Mutating a minibinder against a Nocardiopsis DUF5753 protein

The target was a DUF5753 domain-containing protein from Nocardiopsis sp. JB363.

Target sequence: MDLLHQERGQAAREVHGAQVWCPHGVPPLLQTADYARCVLRSHALPQDMVEQLVDVRMMRVSQVAAQRHIPARYEAVLTRTGYEHPPAGATNQIMAQQWAQLADLGALAHVRLRVLPAAEHHRGAGGLGGFSLYPDGSACTTGPEGPRPPLEGALVARERFAHLWQLSPPYPG

Starting binder: DRELRRAYEAVRRLIRRYFAAALRGPSADEIREGLRELREVRARLEALGDTSPDAQHVRDLISDFREILEAHLAER

Structure prediction before any mutation:
Amino acid sequence: MDLLHQERGQAAREVHGAQVWCPHGVPPLLQTADYARCVLRSHALPQDMVEQLVDVRMMRVSQVAAQRHIPARYEAVLTRTGYEHPPAGATNQIMAQQWAQLADLGALAHVRLRVLPAAEHHRGAGGLGGFSLYPDGSACTTGPEGPRPPLEGALVARERFAHLWQLSPPYPG
Amino acid sequence: DRELRRAYEAVRRLIRRYFAAALRGPSADEIREGLRELREVRARLEALGDTSPDAQHVRDLISDFREILEAHLAER
């Protein structure tokens, strides 16, 4: 199964919404093209593969932006350290544009972004890897290696997300 | 190959234009115009008869983007 197929599979899972814990960066479904390009280049991929993956990722982001009147909900918990840390090759302008996109997306009625305070970083159960939850009850990890089933299962991930959500104030616009 | 590049660039431009519009709430007419333009790009792409992986990527983008536009239009 190739990387493009995996990226498209994530897009399909996100059609009706997603809840995302992403402690180490900006979640793919919220990325700008330039930020995504920097992240994907760090994986030593051919340039044309990077561009094709960026295309599919921008489709995922467009899907998030489009659903103003659908009951789908997109919720994400980030960390300040995560969204402020530039991927390799990211300029100050790329980062500023990425932060502005988070503000724009977070202003949509169907998109809610929150930031876990540094003081609360360790309040969850053990391991702090990122994950996504979907309306069909499934879950996957959202780490740099791509989506994988969570080690502790979807129910534990769901409880952890609810806790992180409760602790986290809104993304500063 | 040149025509494939043109089709690819056209789809990417439509996606970028739509994202900007989606943040502000596009009209039904804007969505219908996007769908019409997308059909024109698809027709040109299919006329090439190109079965390469690059052409398939463009076909897949067109199909996915069409579904997004259609879903958005249906909710109006």

Every structure and binding outcome described here was computed, and none was measured.

Round 1 introduced Arg12Asn, His57Gly and Leu61Asn, and the binder was predicted to bind far worse than the starting design, which remained the incumbent. All three original side chains had met the target's Asp55: Arg12, on the binder's first helix, through a salt bridge, and His57 and Leu61, on its third, through a hydrogen bond and close packing respectively. The variant could not be placed reliably, perhaps because so much support around that aspartate went at once.

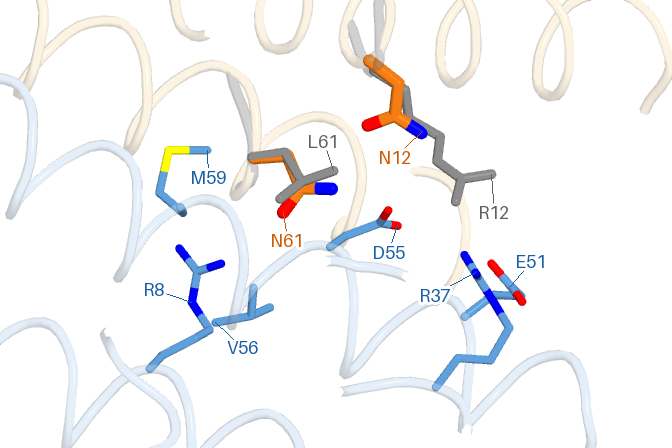
Leu61Asn and Arg12Asn overlaid on the earlier pose near the target's Glu51, Asp55 and Met59, with old side chains gray, new ones orange and target residues blue. In every panel, a dashed line is a polar contact in that particular model; the discussion ignores those that don't recur across predictions.

Round 2 paired Tyr18Phe with Ile68Tyr, and modelled binding deteriorated sharply. The binder's Tyr18 had rested against the target's Ala66, and Ile68 against its Met59 and Gln63. A tyrosine ring may have fitted the isoleucine's space poorly, but no dependable pose emerged to check this.

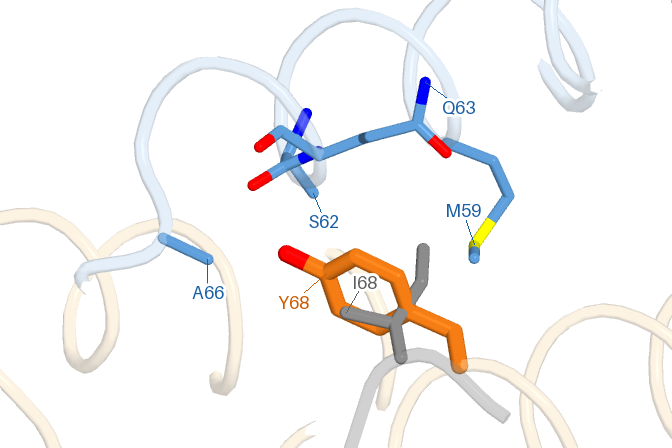
Ile68Tyr beside the target's Met59, Ser62, Gln63 and Ala66.

Round 3 tried Arg16Ala and Phe19Trp, and the predicted binding outlook was strongly negative. The binder's Arg16 had only grazed the target, and tryptophan kept the phenylalanine's neighbors, the target's Val61, Ala65, Gln101 and Leu105. The contacts did not explain the drop, though the larger ring may have strained this mostly nonpolar pocket.

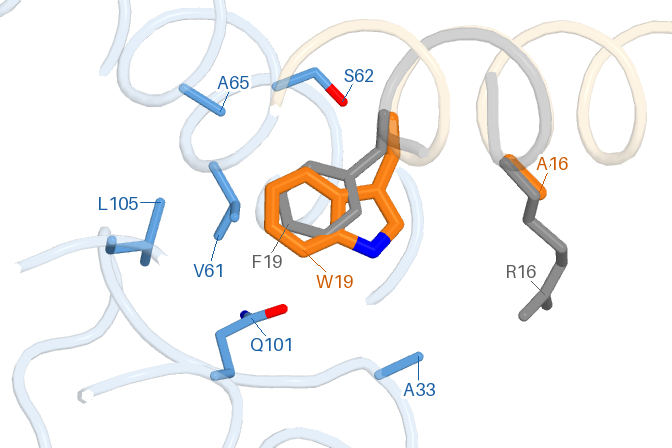
Phe19Trp and Arg16Ala with the target's Ala33, Val61, Ala65, Gln101 and Leu105.

In round 4, grafting Leu23Gln and Asp64Trp onto the incumbent greatly loosened its computed grip. The binder's Leu23 had lain against the target's Asp104, while Asp64 had formed a salt bridge with the target's Arg8. Tryptophan could not supply that negative charge, a plausible cost, although the variant's position was too uncertain to tell.

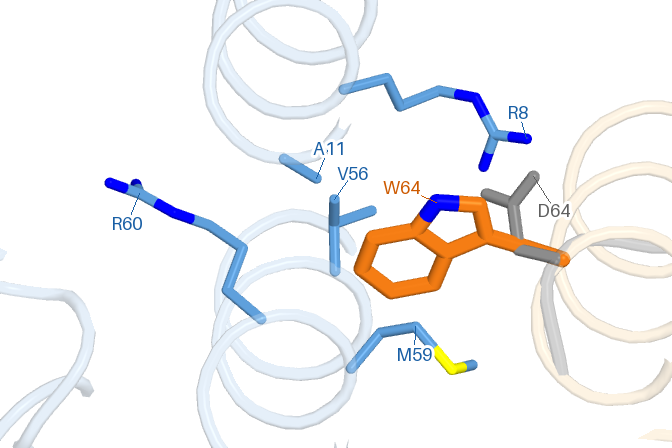
Asp64Trp overlaid on the earlier pose near the target's Arg8, Val56 and Met59.

Round 5 combined Arg16Gln, Ala22Lys and Phe65Leu, which appeared in the predictions to compromise binding. The binder's Gln16 made no lasting contact, and Leu65 touched the target's Met59 as phenylalanine had. Lys22 hydrogen-bonded to the backbone of the target's Ala65, but the backbone bonds from binder positions 22 and 23 to the target's Arg68 disappeared. The long lysine may have disturbed a close approach that suited alanine.

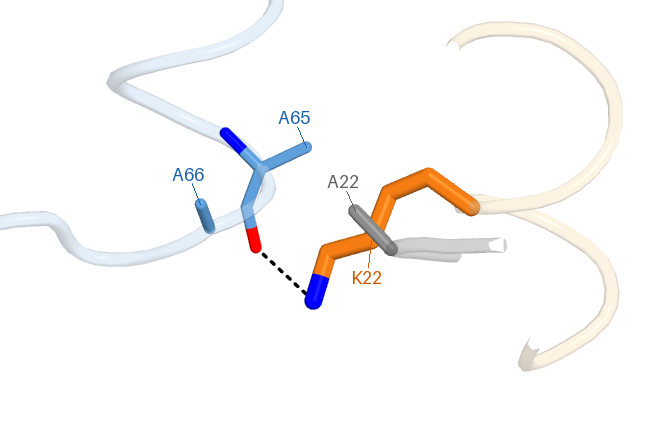
Ala22Lys next to the target's Ala65 and Ala66.

Carrying Phe19His, Asp60Thr and His72Ala, the round 6 binder was expected to bind worse than the incumbent. Its Thr60 stayed against the target's Arg8. His19 hydrogen-bonded to the target's Gln101 but gave up Ala65 and Leu105, and Ala72 lost the histidine's hold on the target's Ala66. The new polar contact probably failed to repay those losses.

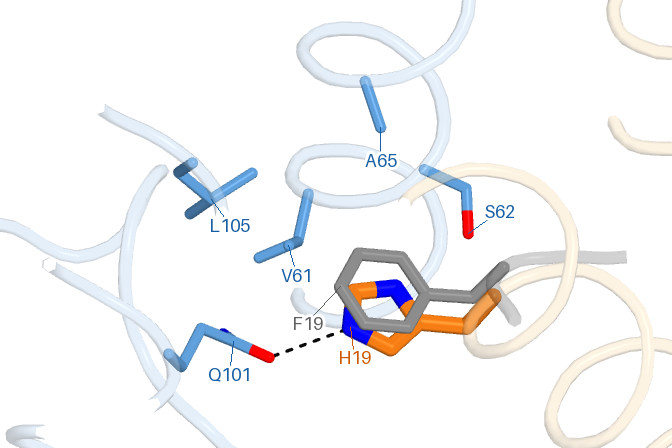
Phe19His among the target's Val61, Ala65, Gln101 and Leu105.

For the round 7 variant, with Phe19Pro and Phe65Leu, predicted binding declined. The binder's Leu65 again met the target's Met59, but Pro19 reached only the target's Ser62, abandoning the pocket. Proline also tends to disrupt helices, making it the likelier culprit.

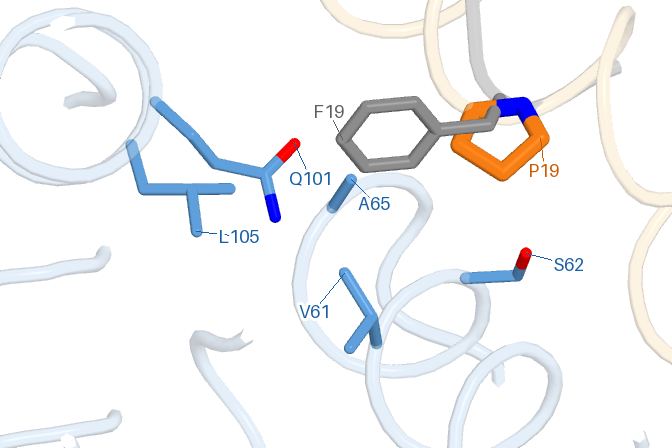
Phe19Pro with the target's Val61, Ser62, Ala65 and Leu105.

Round 8 brought Leu23Lys and Leu61Glu, and the computed outlook was very poor. No trustworthy complex was found. The binder's Leu61 had sat against the target's Asp55, so glutamate there would probably have pressed two negative charges together, while lysine at 23 put a charge on another contact leucine's site.

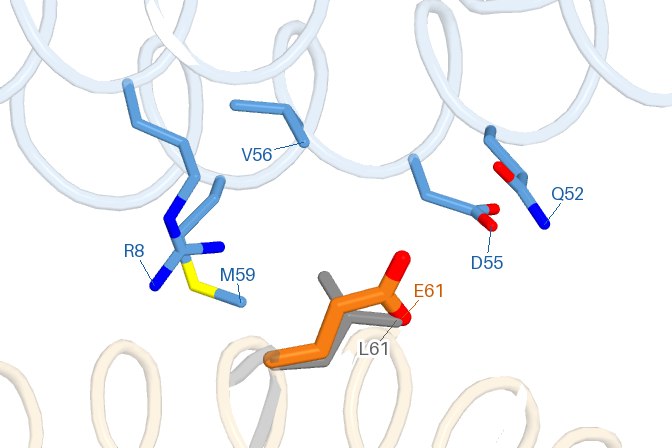
Leu61Glu overlaid on the earlier pose near the target's Asp55, Val56 and Met59.

In round 9, adding Tyr18His and Glu75Gln improved the modelled grip, and this variant became the incumbent. The binder's His18 only brushed the target's Ala66. Gln75 kept the glutamate's contact with the target's Ile70, left His69, and hydrogen-bonded to the backbone of the target's Gln67, using an amide donor that glutamate lacks. The target's Arg68 traded its bonds to the first helix for contacts with the binder's Glu67, Ile68 and Ala71. Better seating against this loop may explain the gain, though neither mutation was tested alone.

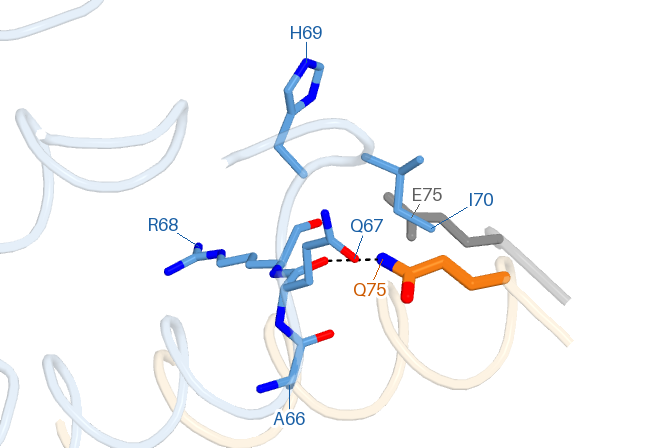
Glu75Gln beside the target's Gln67, Arg68, His69 and Ile70.

Round 10 applied Arg12Met, Phe19Leu and Glu67Lys, which were predicted to weaken binding. The binder's Met12 touched the target's Asp55 but could not replace arginine's salt bridges to it and Glu51. Lys67 forfeited the bridge to the target's Arg68, and Leu19 reached only the target's Val61 and Ser62. Lost charge pairing and a less well filled pocket could both have contributed.

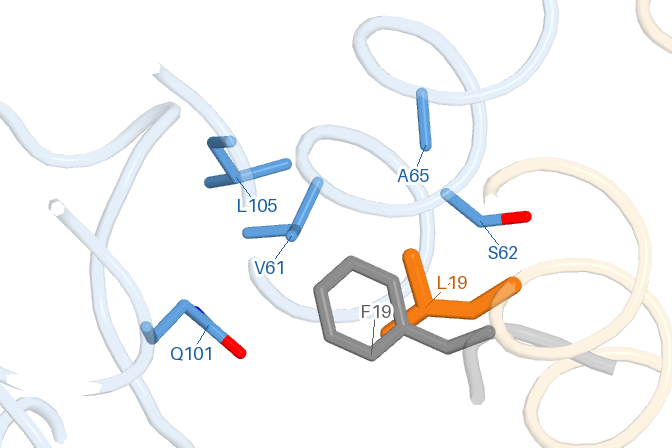
Phe19Leu with the target's Val61, Ser62, Ala65 and Leu105.

With Leu14Ile and His57Phe, the round 11 binder was computed to bind much worse than the incumbent. Binder position 14 had no stable target contact before or after. Phe57 lay against the target's Leu4, Gln52 and Val56 but could not keep histidine's hydrogen bond to Asp55. That polar bond may have mattered more than the added greasy surface.

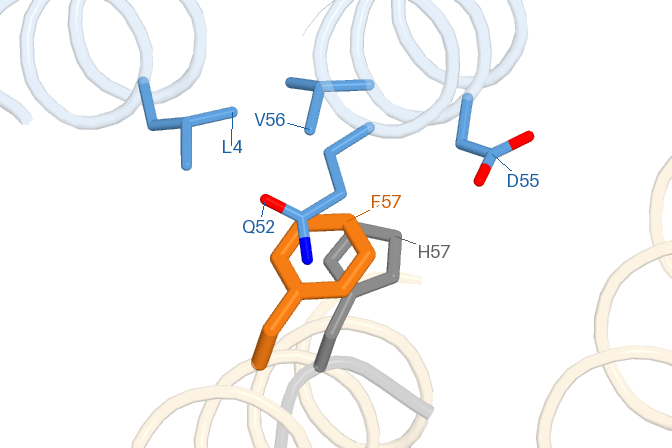
His57Phe near the target's Leu4, Gln52, Asp55 and Val56.

For round 12's Leu61Arg and Asp64Gln variant, expected binding fell steeply, and its placement was unresolved. Arginine might have seemed a good partner for the target's Asp55, but it was longer than leucine and brought positive charge near the target's Arg8, just as the binder's Asp64 lost the charge that paired with that residue.

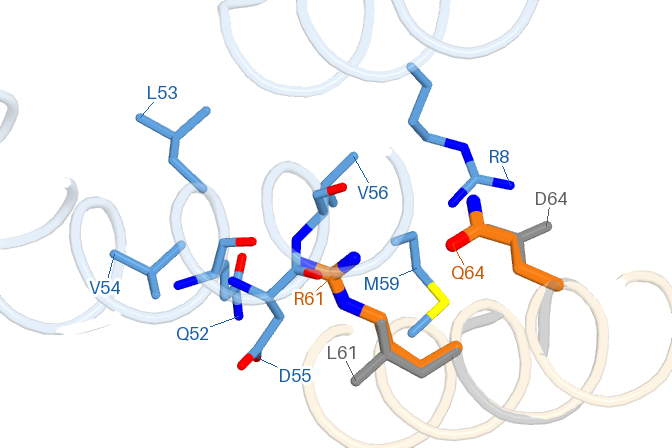
Asp64Gln and Leu61Arg overlaid on the earlier pose near the target's Arg8, Asp55 and Met59.

Round 13 tried Tyr8Leu, Asp60Gln and Phe65Leu, and the predicted outlook was positive, making this the new incumbent. The binder's Leu8 gave up tyrosine's hydrogen bond to the target's Asp55, while Gln60 and Leu65 retained the contacts with the target's Arg8 and Met59. The binder's Ile15 gained the target's Met58. Its Arg12 moved clear of the target's like-charged Arg37, although salt bridges to the target's Glu51 and Arg68 were lost. Smaller side chains may have let the helices settle better, but Phe65Leu had also appeared in two unsuccessful variants and could not be credited alone.

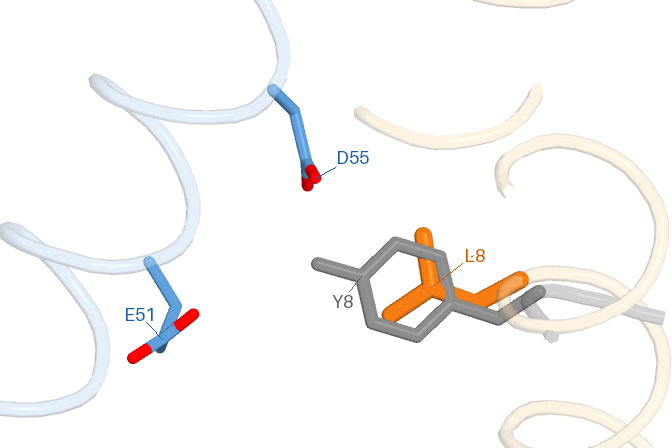
Tyr8Leu beside the target's Glu51 and Asp55.

In round 14, grafting on Ala22His, Leu61Ala and Ile68Leu severely loosened the predicted grip, leaving no credible pose. The binder's Leu61 and Ile68 had both touched the target's Met59, so shrinking one and reshaping the other may have spoiled that fit. Histidine at 22 may also have crowded the target's Ala65.

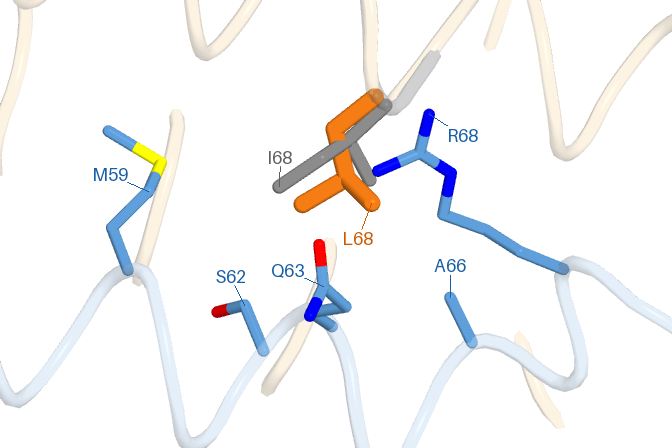
Ile68Leu overlaid on the earlier pose near the target's Met59, Ser62 and Gln63.

Round 15 introduced His57Ser, Asp64Tyr and His72Ile, which appeared in the model to damage binding badly. The binder's Ser57 hydrogen-bonded to the target's Gln52 but no longer to Asp55. Tyr64 lay against the target's Ala11, Val56 and Met59 without the Arg8 salt bridge, and Ile72 touched the target's Ala66 without bonding to its backbone. Extra nonpolar contact apparently could not replace these polar anchors.

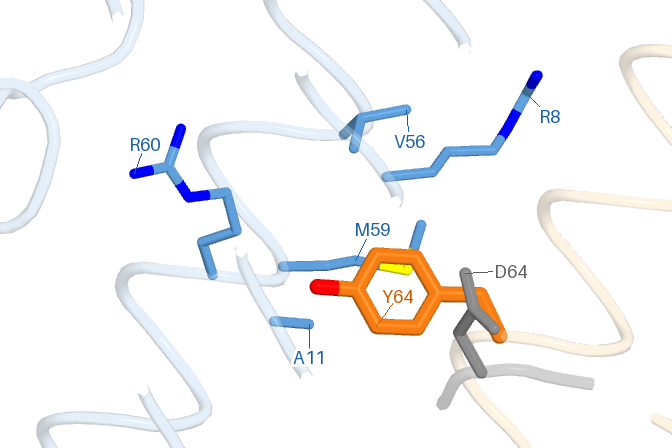
Asp64Tyr with the target's Arg8, Ala11, Val56 and Met59.

The best design overall was therefore that of round 13, carrying Tyr8Leu, Tyr18His, Asp60Gln, Phe65Leu and Glu75Gln. It had a confidently modelled interface and was predicted to bind far better than the start.

Final binder: DRELRRALEAVRRLIRRHFAAALRGPSADEIREGLRELREVRARLEALGDTSPDAQHVRQLISDLREILEAHLAQR

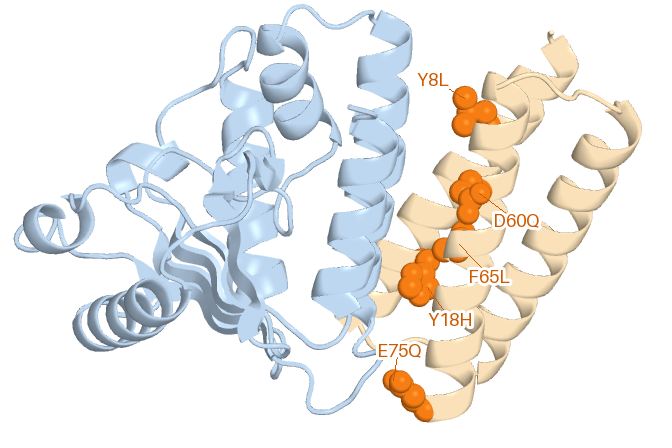
The whole final complex, with the target pale blue, the binder pale orange and the side chains that differ from the start as orange spheres.

Since mutations always came in groups, the lessons for single positions are inferences. The predictions favored a nonpolar core, with the binder's Ile15, Leu61, Leu65 and Ile68 around the target's Met59. They favored phenylalanine at binder position 19 for the target's Val61, Ala65, Gln101 and Leu105 pocket, followed by a small Ala22 against the target's Ala65 and Leu23 against its Asp104 and Leu108.

Around that core, they favored matched polar partners: the binder's Arg12 and His57 for the target's Asp55, Asp54 for its Gln52, Asp64 for its Arg8, and His72 for the backbone of its Ala66. The changes that accompanied predicted gains left those residues intact. Changes to avoid, on this evidence, were resizing Phe19, reshaping Ile68, making Leu61 polar, charged or small, and trading a polar anchor for hydrophobic bulk.